The surface covered by this antibody Fv ran across loops, strands and helices, with exposed nonpolar side chains set among acidic and basic ones. It belonged to the ArnR1-like winged helix-turn-helix domain-containing protein of Methanobrevibacter arboriphilus, of which the sequence here may be a single domain. None of these binders was made or assayed, and all structures and effects on binding are computed.

Target sequence: MDIKKDFHNEISFIKAGKYRSLIISDINDKFKTPTEISKSLKIPMRETSRALKELKDHDILEVLDETVKKGRLYKLTPKGFEILKILKNNKYF

Starting binder: VH: EVQLLESGGGLVRPGGSLRLSCAASEFTLSKYEMVWVRQAPGKGLEWVSAIYPDGGIIYYADSVKSRFTISRDNSKNTLYLQMNSLRAEDTAVYYCARASKKKSWVLDLWGRGTLVTVSS VL: QSVLTQPPSVSAAPGQKVAVSCSGSSSKNGRLIVSWYQQLPGTAPKLLIYDSIKRPSGIPDRFSGSKSGTSATLGITGLQTGDEADYYCGTIIVRSFSHVFGGGTRLTVL

Predicted complex (target, then binder):
Amino acid sequence: MDIKKDFHNEISFIKAGKYRSLIISDINDKFKTPTEISKSLKIPMRETSRALKELKDHDILEVLDETVKKGRLYKLTPKGFEILKILKNNKYF
Amino acid sequence: EVQLLESGGGLVRPGGSLRLSCAASEFTLSKYEMVWVRQAPGKGLEWVSAIYPDGGIIYYADSVKSRFTISRDNSKNTLYLQMNSLRAEDTAVYYCARASKKKSWVLDLWGRGTLVTVSS
Amino acid sequence: QSVLTQPPSVSAAPGQKVAVSCSGSSSKNGRLIVSWYQQLPGTAPKLLIYDSIKRPSGIPDRFSGSKSGTSATLGITGLQTGDEADYYCGTIIVRSFSHVFGGGTRLTVL
């Protein structure tokens, strides 16, 4: 893995949200639906959906099929996964 | 038309180097994840490397890590693969491919391939 | 070792149908989502199926994809001699963002 950036702006964004870091850590290397994330982290569905949208808009998450309305599978983008590694290495969790 | 064209393949001795090029026509290469995939004679497809749109995130297969370098020149709309310390097992047809913007893991456009032969 | 397993070959007569399997996992939770590629003799691979079940524009509907658990299947009906090719499933390993392919299946139309 050849990483040329420290993702300063993205890390600040993740730290500014209540659930953002928890959600990216829960997804990790998996595909998950909003319901699975909400249950795993015990976060209300409304808050889960809001955070997923924000993370997706910042290119930290992506949806496997944009045409699906319910039960969308989310995964970390490469950027998102590298940010997760940085946060884990810096003991932010 | 929208296409990819590889060049730079050839015969090289073990330990040698080659640089492959992949020219993109009629789409902007820098907006896509681009990959190299190779196929040894009579064998299956093997992913080699990927470079993401901003050029800041690069991945390699373990088999080529530290020996190969993927890069691109957005002003020339061209992808490159610098291959150093070549080995006989690197002999293959090398394809460049474009990942779908909709799904970053689906290779929706492939070049014709360029043959690399590593032999004494 | 391949993450995706395919039979090395399948065959059927013209006009018949065939299925090509692909098994494995792209994540720890056991979900498998694949693309399928056709490689005609002497040519580059071509995308047939994405998201396990969807056809890109220009692919005939006699090519279809399905999935169940950690398995995916490419179905081809109304076989033609021009369908003789190698067929590969592909996916991504999320942990390493590696693209991986099955070993390929040679289809013979007899």

Numbering runs sequentially along each chain. Binder residues are marked HC (heavy chain) or LC (light chain), and unmarked residues belong to the target. At the outset, CDR-H2 and CDR-L3 met around the helix beginning at Pro78, while CDR-L1 reached Phe31 and Glu36. CDR-H3 and CDR-L2 lay along the stretch from Glu62 to Thr67. Each design was built on and compared with the template, meaning the best binder up to that point.

HC I58D + LC R95W was predicted to be harmless, ranking about level with the template, and was not kept. In CDR-H2, HC Ile58 had rested against Asp2 and shared a backbone hydrogen bond with it, whereas aspartate put like charges together. In CDR-L3, tryptophan still touched Asp29 but gave up the salt bridge of LC Arg95. New contacts from HC Asp54 to Lys79 and from HC Trp105 to Lys75 may have offset these losses.

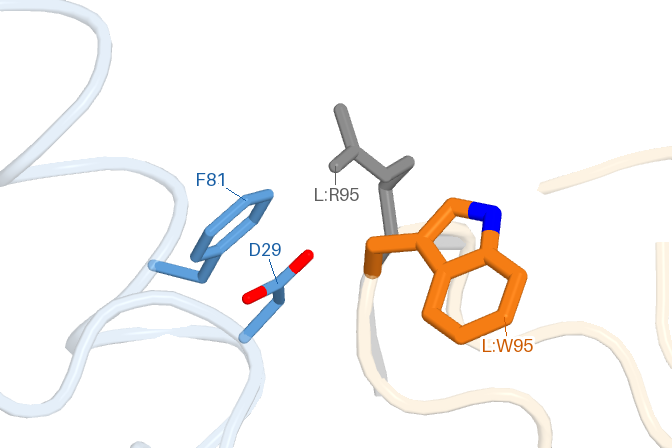
LC R95W is shown with Asp29 and Phe81, with the old side chain gray, the new one orange and target residues blue. Only one of the repeated predictions is pictured each time, with dashes for its possible hydrogen bonds; the text follows the consensus of the predictions, so the two can differ.

HC G55N + LC V94L was computed to be favorable and became the template. In CDR-L3, leucine kept the valine's contacts with Asp29, Phe31 and Lys75 and also reached Lys30, so the longer nonpolar side chain plausibly filled this spot better. HC Asn55 only brushed Asp2, Ile3, Phe7 and Lys79, where glycine had grazed Lys4. HC Trp105 also settled against Lys75. The credit could not be divided between the two changes.

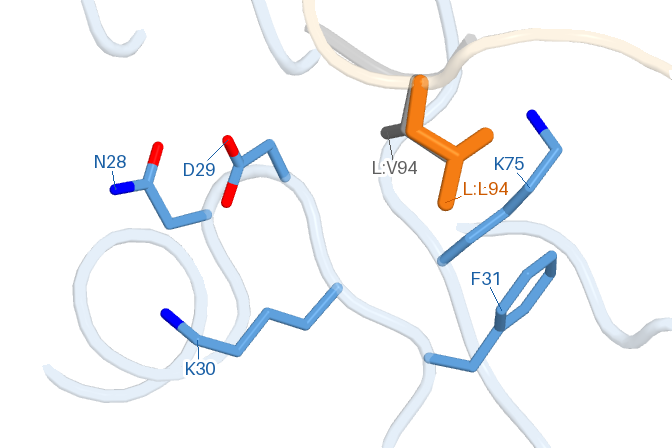
LC V94L is shown with Asn28, Asp29, Lys30, Phe31 and Lys75.

LC K28N, in CDR-L1, was predicted to be helpful and was carried forward. The lysine had made no consistent contact, while asparagine lay against Phe31. A compact, neutral side chain may have fitted beside that ring more easily than a long, charged one.

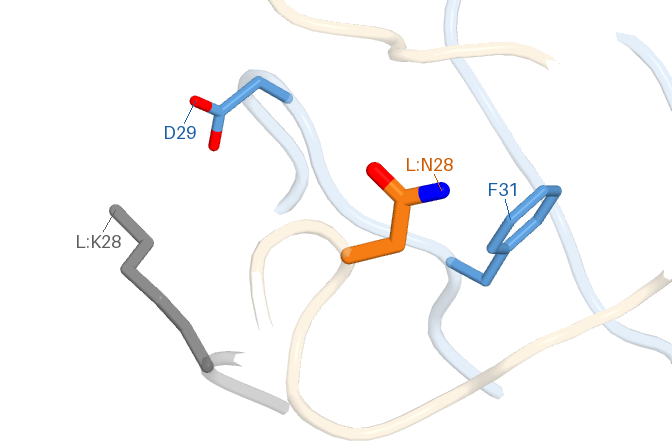
LC K28N is shown with Asp29 and Phe31, with the old binder superimposed on the new pose.

HC S104T + LC F97Y was computed to be favorable, giving a new template. In CDR-L3, tyrosine preserved the ring's contacts with Thr77, Pro78 and Phe81 and added hydrogen bonds to Lys75 and the Leu76 backbone. A hydroxyl on an already seated ring can gain such bonds without sacrificing packing. In CDR-H3, threonine lost the serine's hydrogen bond to Glu62 and only skimmed Glu62 and Lys75. Elsewhere, HC Tyr59 met Phe81 and HC Lys103 met Leu64.

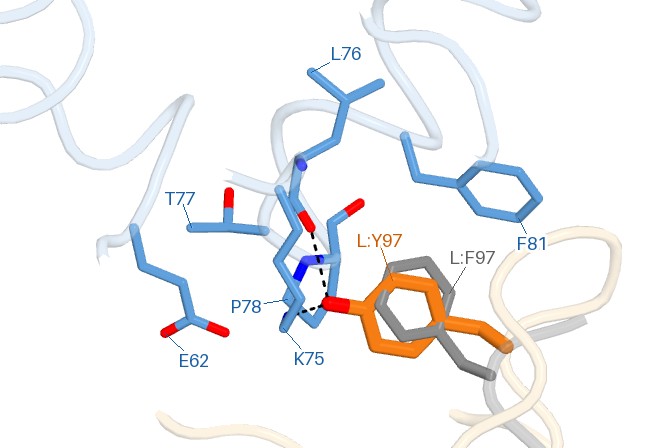
LC F97Y is shown with Glu62, Lys75, Leu76, Thr77, Pro78 and Phe81.

For HC P53K + LC R95S the prediction was harmful, and the template stood. HC Pro53 in CDR-H2 had no regular target contact; lysine formed a salt bridge with Asp59, and neighboring HC Tyr52 hydrogen-bonded to the same residue. However, both HC Tyr59 and LC Tyr97 left Phe81. LC Ser95 still touched Asp29 but could not pair with its charge. The new polar contacts apparently did not repay these losses.

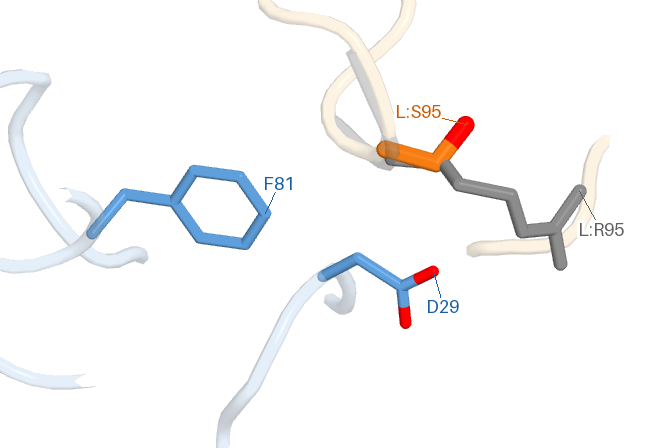
LC R95S is shown with Asp29 and Phe81.

HC P53K + HC W105Q was computed to be unfavorable and was dropped. This time HC Lys53 and HC Tyr52 bonded to Glu62, and HC Lys102 made a backbone hydrogen bond with Glu66. In CDR-H3, tryptophan had covered Leu64 and Lys75, but the smaller, polar glutamine reached only Leu64. HC Ile57 lost Glu82, and HC Tyr59 lost both Phe81 and its hydrogen bond to Glu82, suggesting that the heavy chain had shifted away from that helix.

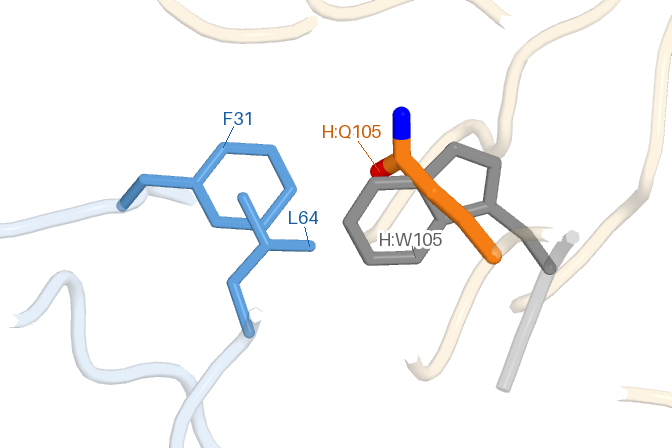
HC W105Q is shown with Phe31 and Leu64, with the old binder overlaid on the new pose.

HC K102N + LC R95S came out as harmless in the prediction, with no gain to carry forward. In CDR-H3, asparagine lightly touched Glu62 and Val63, where lysine had made no lasting contact. LC Asp51 gained a contact with Leu64 as HC Lys103 lost one. LC Ser95 again stayed against Asp29 without the salt bridge, which suggested that this charge pair contributed little.

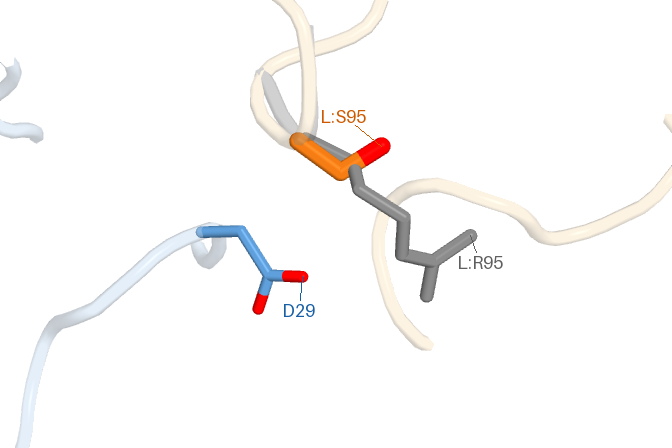
LC R95S is shown with Asp29.

HC I58T + HC W105Q was predicted to be very harmful and was discarded. HC Ile58 no longer had a stable contact in this template, and threonine merely grazed Asp2. HC Gln105 hydrogen-bonded to Glu62 in place of the tryptophan's packing against Leu64 and Lys75. CDR-H3 gained backbone hydrogen bonds from HC Lys102 to Glu66 and HC Thr104 to Leu64, but HC Ile57 again left Glu82, and HC Tyr59 left Phe81 and Glu82. Added hydrogen bonds seemed a poor exchange for that packing.

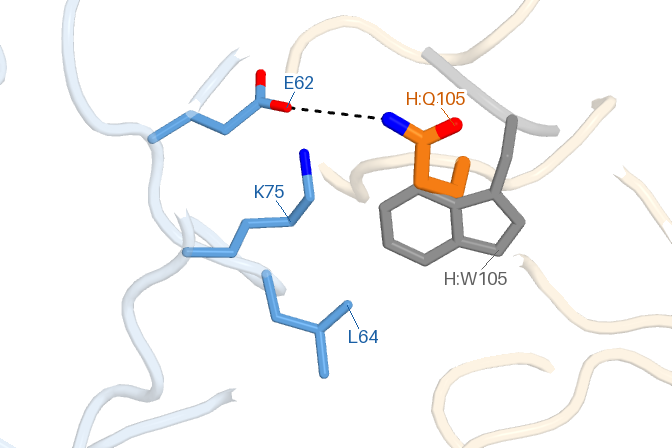
HC W105Q is shown with Glu62, Leu64 and Lys75.

LC D51Y + LC K54T, both in CDR-L2, was computed to be favorable and became the template. LC Asp51 had sat close to the like-charged Asp65. Tyrosine removed that repulsion, lay against Leu64 and Asp65, and hydrogen-bonded to the Leu64 backbone, while HC Lys103 gave up its own hold on Leu64. HC Trp105 gained Phe31. These gains apparently outweighed the loss of the salt bridge from LC Lys54 to Asp65, which threonine scarcely reached.

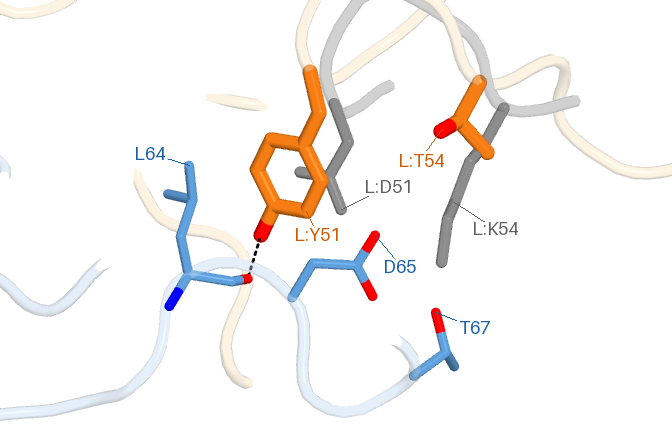
LC D51Y + LC K54T is shown with Leu64, Asp65 and Thr67.

The prediction for LC S27N + LC Y97L was strongly harmful, so neither change was kept. Position 27 in CDR-L1 only brushed Asp29 with either side chain. LC Leu97 retained Pro78 and Phe81 but lost Thr77 and the hydrogen bonds to Lys75 and Leu76, and HC Tyr59 came off Phe81. Replacing the tyrosine was the likelier cause, since leucine has neither its reach nor its hydroxyl.

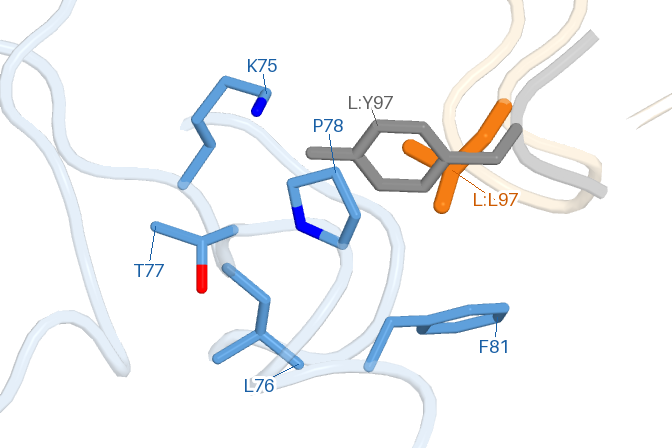
LC Y97L is shown with Lys75, Leu76, Thr77, Pro78 and Phe81.

HC P53K + LC T54N was computed to be unfavorable and was set aside. LC Asn54, like threonine, hardly met Asp65. HC Lys53 formed a salt bridge with Glu62, HC Thr104 leaned on that glutamate, and HC Tyr59 touched Pro78. Once more, HC Tyr59 lost Phe81 and Glu82, and HC Ile57 lost Glu82. Proline restricts the backbone, so it may have been holding CDR-H2 in a useful shape without itself binding the target.

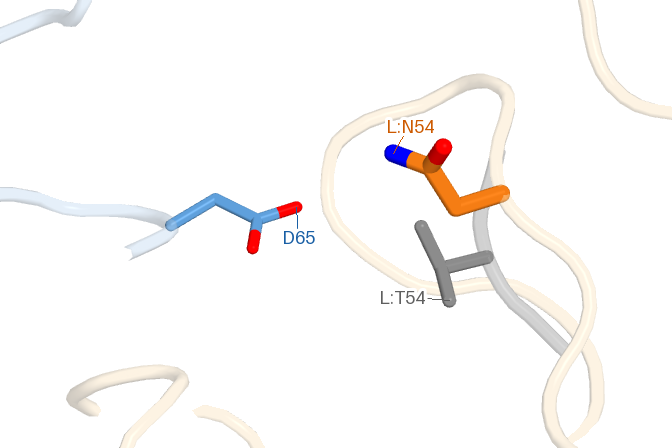
LC T54N is shown with Asp65.

LC Y51D, a reversion made alone, was predicted to be very harmful, and the tyrosine stayed. Aspartate brought back the negative charge beside Asp65 and gave up the ring's packing and its hydrogen bond to the Leu64 backbone. HC Lys103 returned to Leu64, and HC Trp105 traded Phe31 for Lys75, without making up the difference. This isolated LC Tyr51 as a major contributor in this template.

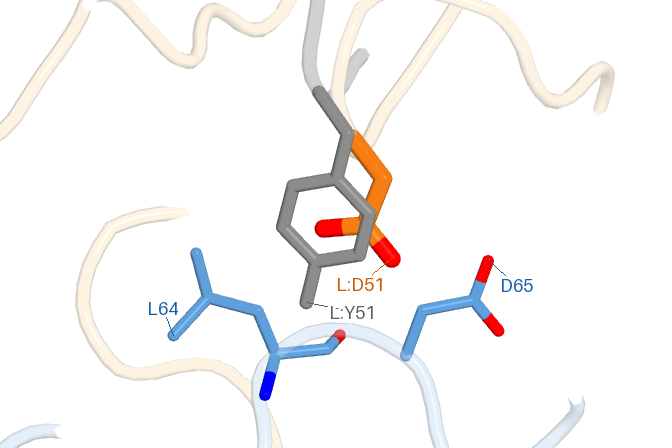
LC Y51D is shown with Leu64 and Asp65.

On its own, LC T54N was predicted to be harmless, and the template remained as it was. Asparagine now hydrogen-bonded to Asp65, which threonine had only skimmed, yet brought no clear benefit, perhaps because water competes for such a bond. The result pointed to HC P53K as the likely liability in their earlier pairing.

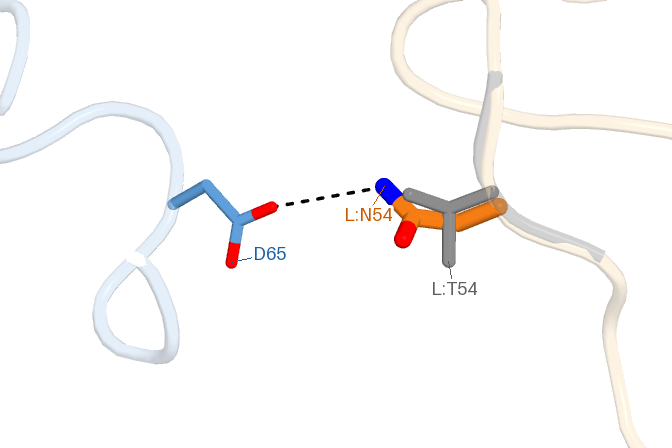
LC T54N is shown with Asp65.

LC Y97F was computed to be unfavorable and was not adopted. Phenylalanine kept the contacts with Thr77, Pro78 and Phe81 but could not hydrogen-bond to Lys75 or the Leu76 backbone. HC Tyr59 moved from Phe81 and Glu82 to Pro78, and HC Ile57 lost Glu82. Since only a hydroxyl had been removed, that group appeared to help position the neighboring heavy chain as well as making bonds of its own.

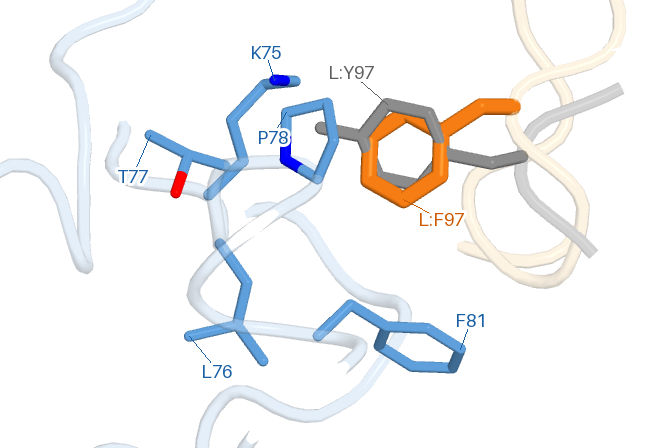
LC Y97F is shown with Lys75, Leu76, Thr77, Pro78 and Phe81.

HC W105Q + LC R95S was predicted to be harmful, leaving the template in place. Tryptophan had spanned Phe31 and Leu64, whereas glutamine just grazed Lys75. LC Ser95 again touched Asp29 without a salt bridge. Because that change had been tolerated alongside HC K102N, losing the large aromatic side chain was the more probable cause, although HC W105Q was never tried alone.

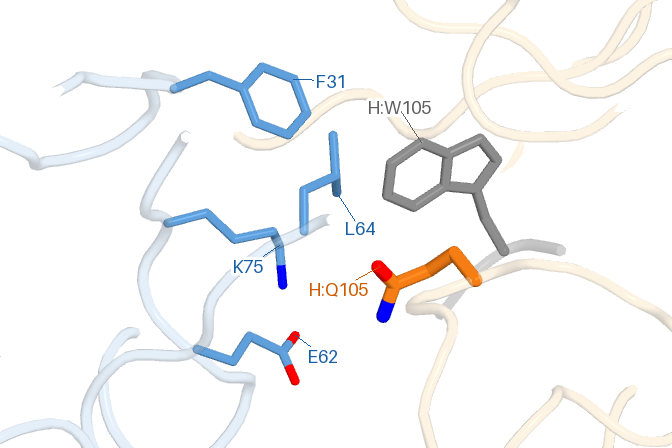
HC W105Q is shown with Phe31, Glu62, Leu64 and Lys75.

The best design overall was the template formed by LC D51Y + LC K54T. It carried HC G55N + HC S104T + LC K28N + LC D51Y + LC K54T + LC V94L + LC F97Y, and was predicted to be far better than the starting binder, with a confidently modelled interface.

Final binder: VH: EVQLLESGGGLVRPGGSLRLSCAASEFTLSKYEMVWVRQAPGKGLEWVSAIYPDNGIIYYADSVKSRFTISRDNSKNTLYLQMNSLRAEDTAVYYCARASKKKTWVLDLWGRGTLVTVSS VL: QSVLTQPPSVSAAPGQKVAVSCSGSSSNNGRLIVSWYQQLPGTAPKLLIYYSITRPSGIPDRFSGSKSGTSATLGITGLQTGDEADYYCGTIILRSYSHVFGGGTRLTVL

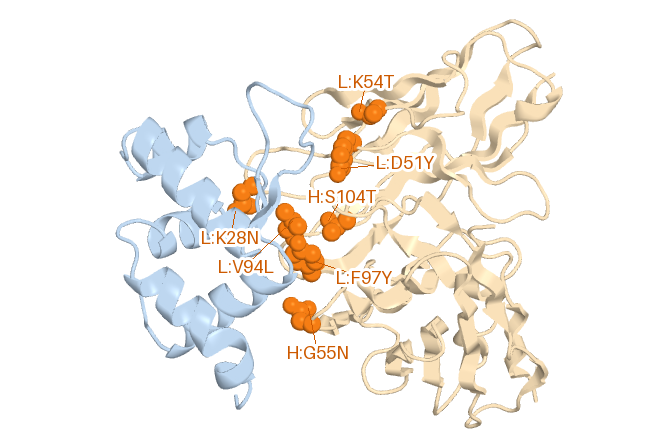
The whole final complex is shown with the target pale blue, the binder pale orange and the side chains that differ from the start as orange spheres.

The predictions favored aromatic side chains that combined packing with hydrogen bonds to the target's backbone. The clearest cases were LC Tyr51 at Leu64 and Asp65, and LC Tyr97 along Lys75 to Pro78 and Phe81. They also favored nonpolar cover for Phe31 and Leu64, supplied by HC Trp105 and LC Ile33, with LC Leu94 on Phe31 and a small, neutral LC Asn28 in the nearby loop. HC Tyr52, HC Ile57 and HC Tyr59 held the helix from Pro78 to Glu82. LC Arg31 paired with Glu36 and bonded to the Phe31 backbone, though it was never varied.

The predictions argued against an acid at LC position 51 beside Asp65 and against removing the hydroxyl or ring of LC Tyr97. Every design with glutamine for HC Trp105 or lysine for HC Pro53 also fared worse. LC positions 54 and 95 appeared more tolerant, and extra salt bridges or hydrogen bonds did not compensate when the heavy chain lost its contacts with Phe81 and Glu82.